Mutating a minibinder against pyridoxamine 5'-phosphate oxidase

The target was an alphaproteobacterial pyridoxamine 5'-phosphate oxidase: MLRAEHPSTPSEELAERRGWTGPTLADGVLTAELAEFCQSGLSIVLASSDAARRPVVGRGLACRIDADGRIRVTYREAPNLALQQALAAGAPVAATFTKPYSHRSIQLKAPRAEIVRPAPPDGPATFVQASAFRDELISVGYTETLASGYTRFEPHELAALEFLPESAFVQTPGPSAGSALTP

The starting binder had 90 residues: FSDLFNDLDIGDFPESEAAYAISRLFILSMLIVVDYYQERGETEGRPEEAVERLNAALEKLEEAEENGELDDFDFDDLGLEEILDMEKDN

The site spanned target strands carrying S43, P55, V57 and R59, helices carrying L137, L146 and Y150, and the G141 to T143 loop. The binder laid its first two helices across this surface, with its C-terminal end along that loop. All structures and binding outcomes here were computational estimates, and none was measured. Each mutant was compared with the parent, meaning the best design up to that point.

D7A changed a binder loop aspartate that had no stable target partner. Swapping in alanine was predicted to leave an equally good binder. A7 found no partner either, and the loss of some neighboring contacts apparently cost little.

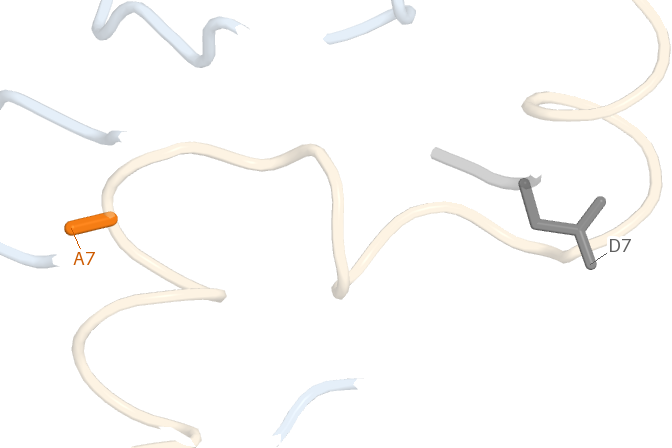
D7A, with no target residue near enough to draw; close-ups show the old side chain in gray, the new in orange and target residues in blue. The close-ups each come from a single predicted structure, whose polar contacts are dashed; some don't hold up in repeat predictions, and the text doesn't count them.

L84A shortened a leucine in the fourth helix that rested against target Y142. According to the model, binding was unaffected. Alanine lost the contact, suggesting that it was dispensable.

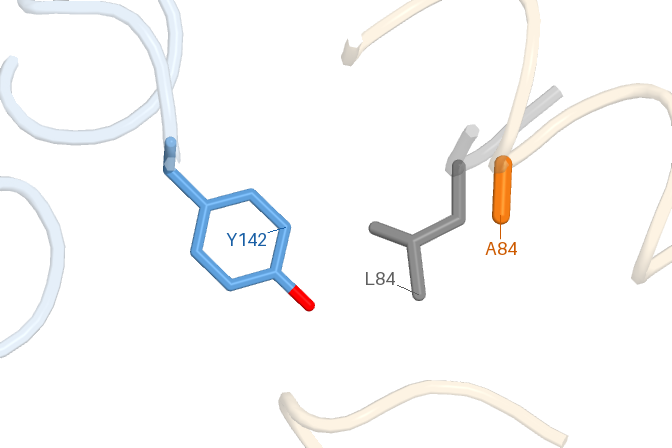
L84A beside target Y142.

M30F+E87W replaced a second-helix methionine that grazed target L146 and a fourth-helix glutamate that lay against L146 and shared a backbone hydrogen bond with target T143. This mutant was predicted to bind far less avidly than the parent. It could not be placed reliably on the target, so there were no new contacts to interpret. Two bulky rings near L146 may have crowded the interface, but neither mutation could be blamed alone.

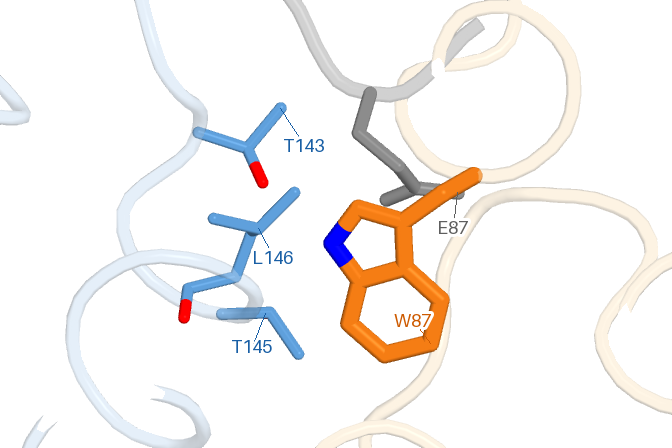
E87W from M30F+E87W, overlaid on the parent's pose, with target T143, T145 and L146.

D3F replaced a first-helix aspartate that hydrogen-bonded to target H103 and touched Y142. The mutant showed stronger predicted binding and became the parent. F3 nestled among target S43, T98, P100, F133 and L137, while binder F1 took up contact with Y142 and binder L4 lost several interactions. This largely nonpolar patch probably suited a hydrophobic side chain better than a carboxylate, which is costly to strip of water.

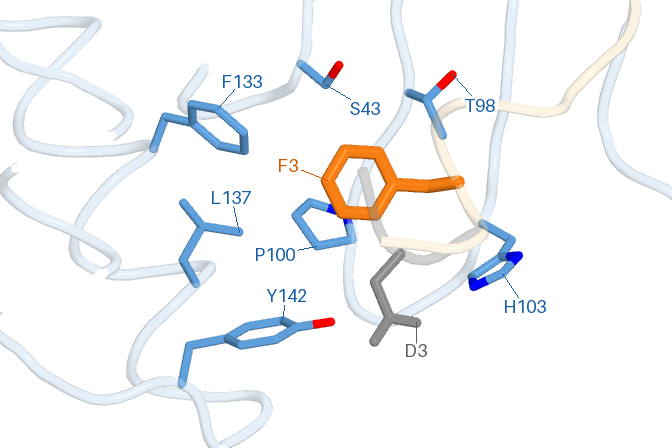
D3F with target S43, T98, P100, H103, F133, L137 and Y142.

I32D changed a second-helix isoleucine that only brushed target R76. It was expected to strengthen the complex greatly, and was carried forward. D32 formed salt bridges with target R76 and R152. The likely reason for the gain was charge complementarity, since isoleucine had offered little to either arginine.

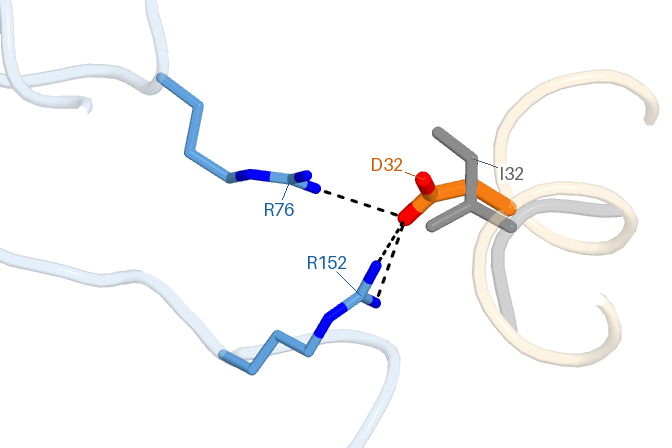
I32D with target R76 and R152.

F3L put leucine in place of the ring lying against target S43, T98, P100, H103, F133 and L137. The mutant kept the parent's computed affinity, and F3 stayed. L3 retained only the H103 contact, so the contacts did not explain the tie. Perhaps removing the aspartate had mattered more than adding the ring.

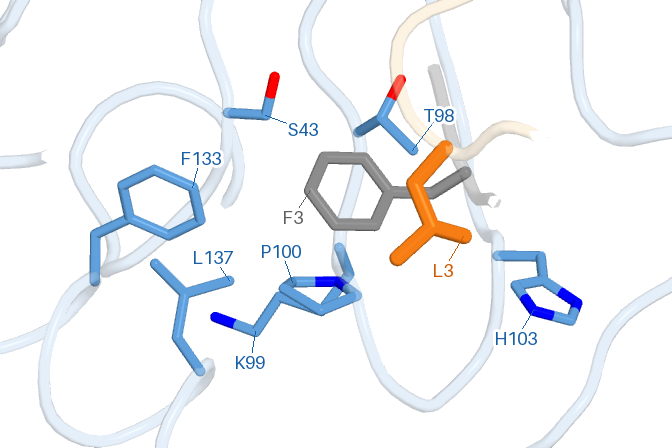
F3L with target S43, T98, K99, P100, H103, F133 and L137.

S29E altered a second-helix serine that hydrogen-bonded to target R59 and touched Y150. Swapping in glutamate gave an equally good binder in the prediction, so serine was retained. E29 made a salt bridge with R59 and still met Y150, while binder L25 lost contact with R59. The ion pair may simply have repaid the cost of confining a longer, charged side chain.

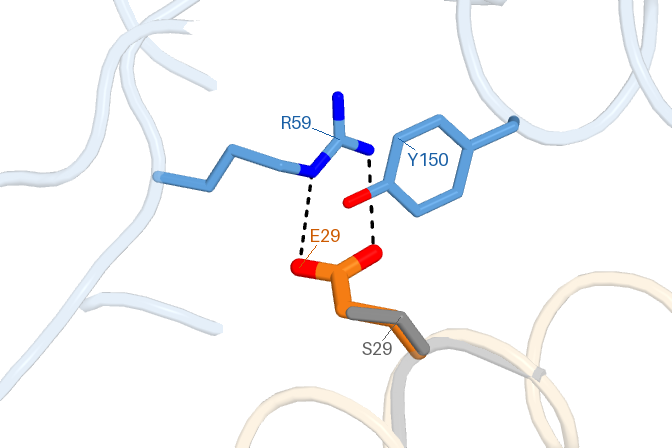
S29E with target R59 and Y150.

D89S changed a tail aspartate that touched target T143 and made a backbone hydrogen bond with G141. The model showed binding unaffected, and the parent stood. S89 lost the T143 contact but kept the bond, which presumably did not depend on the side chain.

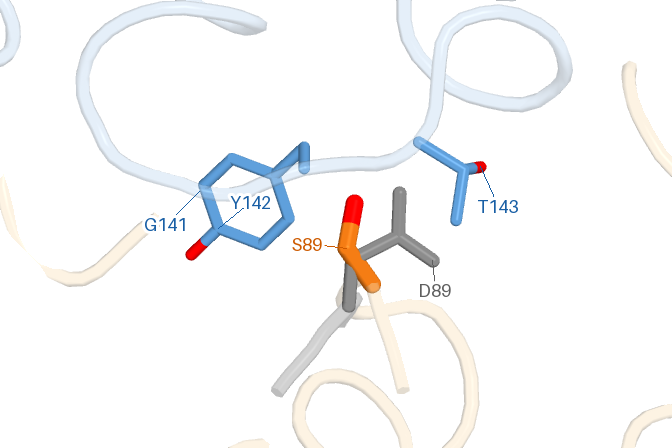
D89S with target G141, Y142 and T143.

D9F replaced a loop aspartate hydrogen-bonded to target Q171 and, through its backbone, to Q107. The mutant was predicted to bind about as well as the parent and was not kept. F9 lay against target A47 and P55 instead, apparently an even trade of polar for nonpolar contacts.

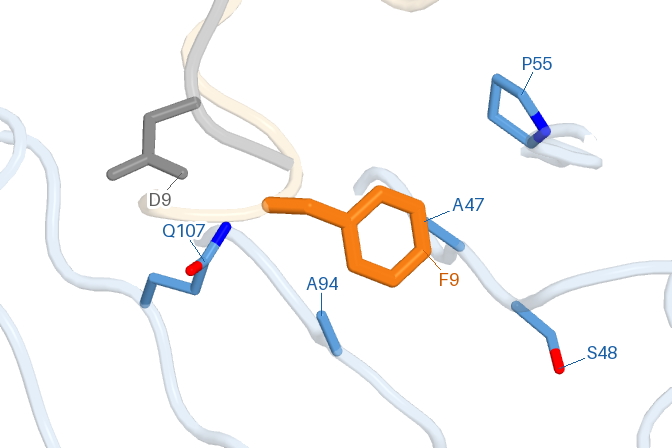
D9F with target A47, S48, P55, A94 and Q107.

E87F changed the fourth-helix glutamate, which in this parent simply leaned on target L146. The mutant showed stronger modelled binding and became the parent. F87 also met L146 and restored the backbone hydrogen bond to target T143 seen at the start. Binder E44 reached T143 too, although binder F3 lost some contacts. A phenyl ring was probably a better neighbor for leucine than a charge was. The earlier M30F+E87W result therefore seemed not to reflect a general intolerance of aromatics here.

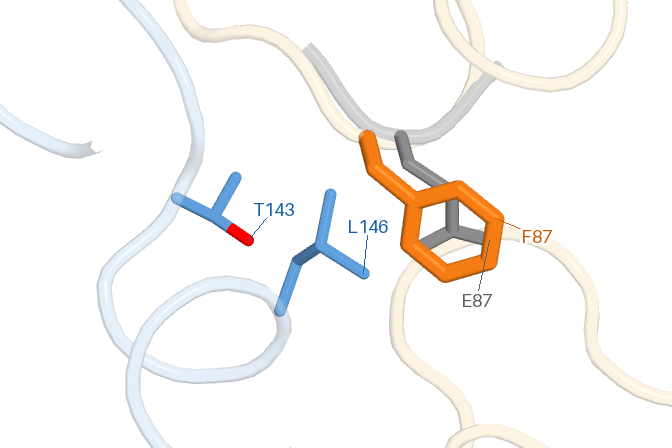
E87F with target T143 and L146.

L84E put a charge where leucine touched target Y142. It was expected to leave the strength of the complex unchanged, and was not adopted. E84 stayed against Y142 and hydrogen-bonded to it, while binder E44 let go of target T143, so gains and losses may have cancelled.

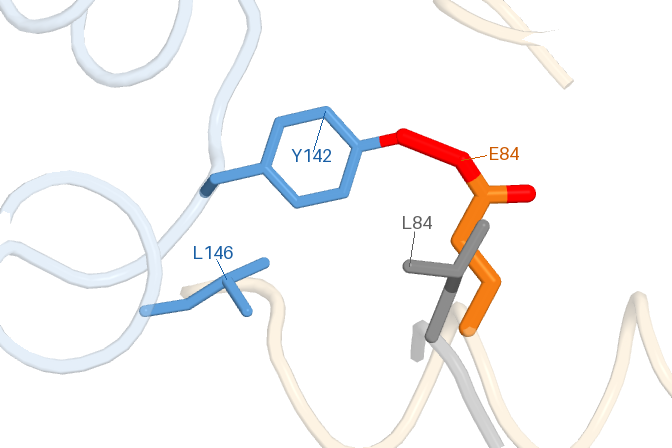
L84E with target Y142 and L146.

I10V trimmed a loop isoleucine that sat against target A47. Predicted affinity held at the parent's level, and isoleucine stayed. V10 touched target A47, S48 and A94, suggesting that either branched hydrophobic residue could serve on these strands.

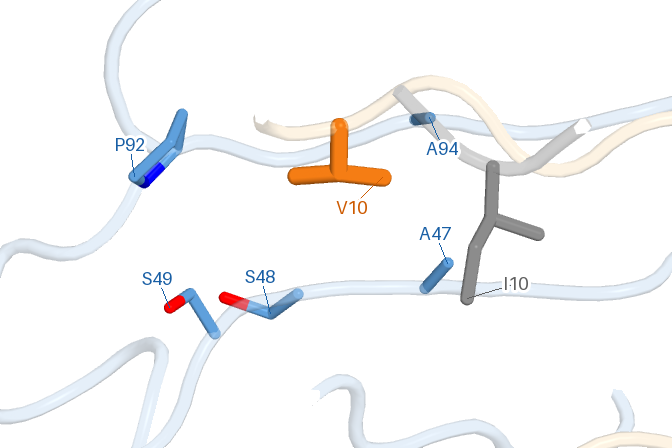
I10V with target A47, S48, S49, P92 and A94.

V33Y enlarged a second-helix valine that lay against target G149 and Y150. Swapping in tyrosine was predicted to leave a much weaker binder, so valine remained. Y33 contacted target T145, L146 and G149 but no longer Y150. Glycine lets a neighboring helix approach closely, and the big ring probably did not fit that spacing.

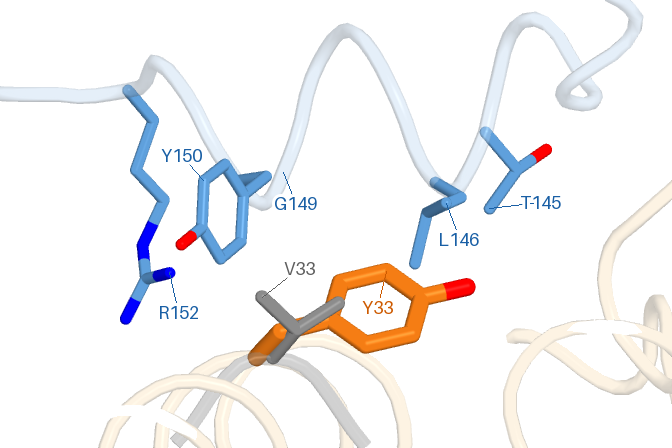
V33Y with target T145, L146, G149, Y150 and R152.

D7G removed the side chain of the loop aspartate, which still had no lasting target contact. Computed binding was on par with the parent, which was retained. The G7 backbone hydrogen-bonded to target T96 and Q107, but the extra flexibility of glycine may have offset any benefit.

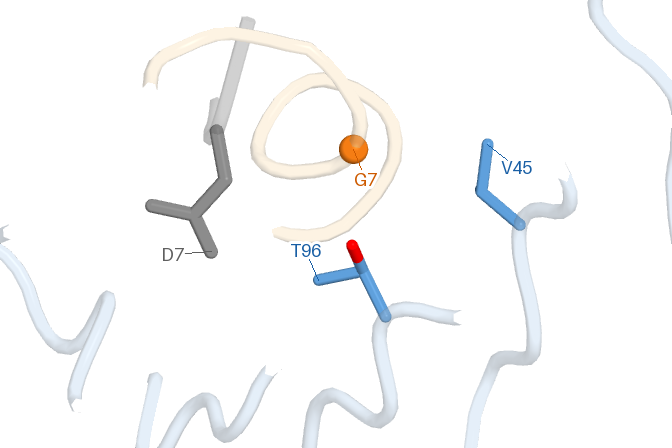
D7G with target V45 and T96.

R46I+L84A changed a loop arginine with no regular target partner and the leucine resting on target Y142. According to the model, the pair increased binding, and both were carried forward. I46 only skimmed target T145, and A84 hardly reached Y142. Elsewhere, binder F1 gained a backbone hydrogen bond to Y142 and contacts with target L146 and Y150, while binder I10 and E44 lost theirs. The benefit may thus have been indirect. L84A alone had been neutral, but in a different parent, and R46I was never tried alone, so the credit stayed with the pair.

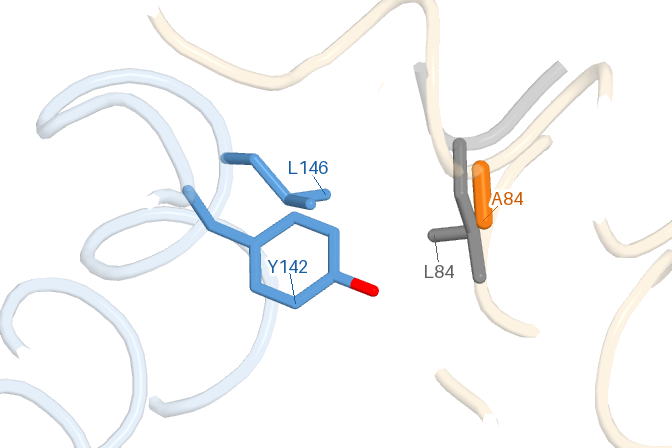
L84A from R46I+L84A, with target Y142 and L146.

F3W+D7G replaced the phenylalanine lying among target S43, P100, F133 and L137, along with the aspartate now grazing target T96, S105 and Q171. The mutant was expected to bind about as well as the parent and was not kept. W3 held the same contacts and added target H103, while G7 only brushed T96. The patch seemed to accept a larger ring without rewarding it, at least in this combination.

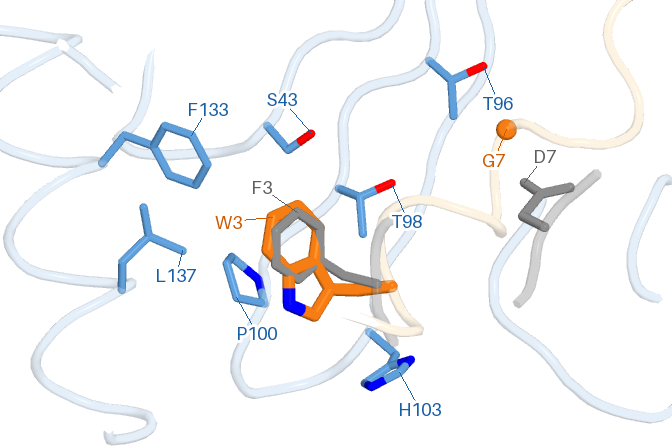
F3W+D7G with target S43, T96, T98, P100, H103, F133 and L137.

The best design was D3F+I32D+R46I+L84A+E87F, predicted to bind far better than the start: FSFLFNDLDIGDFPESEAAYAISRLFILSMLDVVDYYQERGETEGIPEEAVERLNAALEKLEEAEENGELDDFDFDDLGLEEIADMFKDN

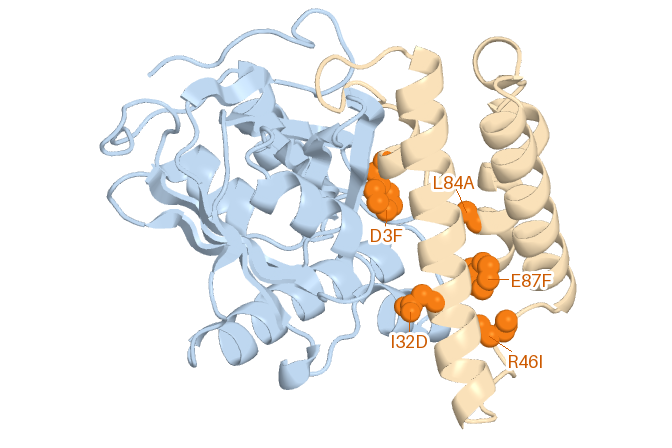
The final complex, with the target pale blue, the binder pale orange and the side chains that differ from the start as orange spheres.

Overall, the predictions favored an acid at binder position 32, facing target R76 and R152, where aspartate gave the largest single gain. They also favored a hydrophobic residue at position 3, near target P100, F133 and L137, with phenylalanine, leucine and tryptophan (alongside D7G) faring alike. Phenylalanine suited position 87 against target L146, and I46 with A84 helped as a pair. The rest of the modelled interface included binder F1 on target Y142, binder F13, A21 and L25 along the strand carrying target P55 and V57, serine or glutamate at position 29 facing target R59, and backbone bonds from binder positions 87 and 89 to target T143 and G141.

The predictions were indifferent to the single mutations tried at binder positions 7, 9, 10, 84 and 89, even when these added hydrogen bonds. They favored keeping position 33 small opposite target G149, and avoiding both tyrosine there and the bulky M30F+E87W combination beside target L146.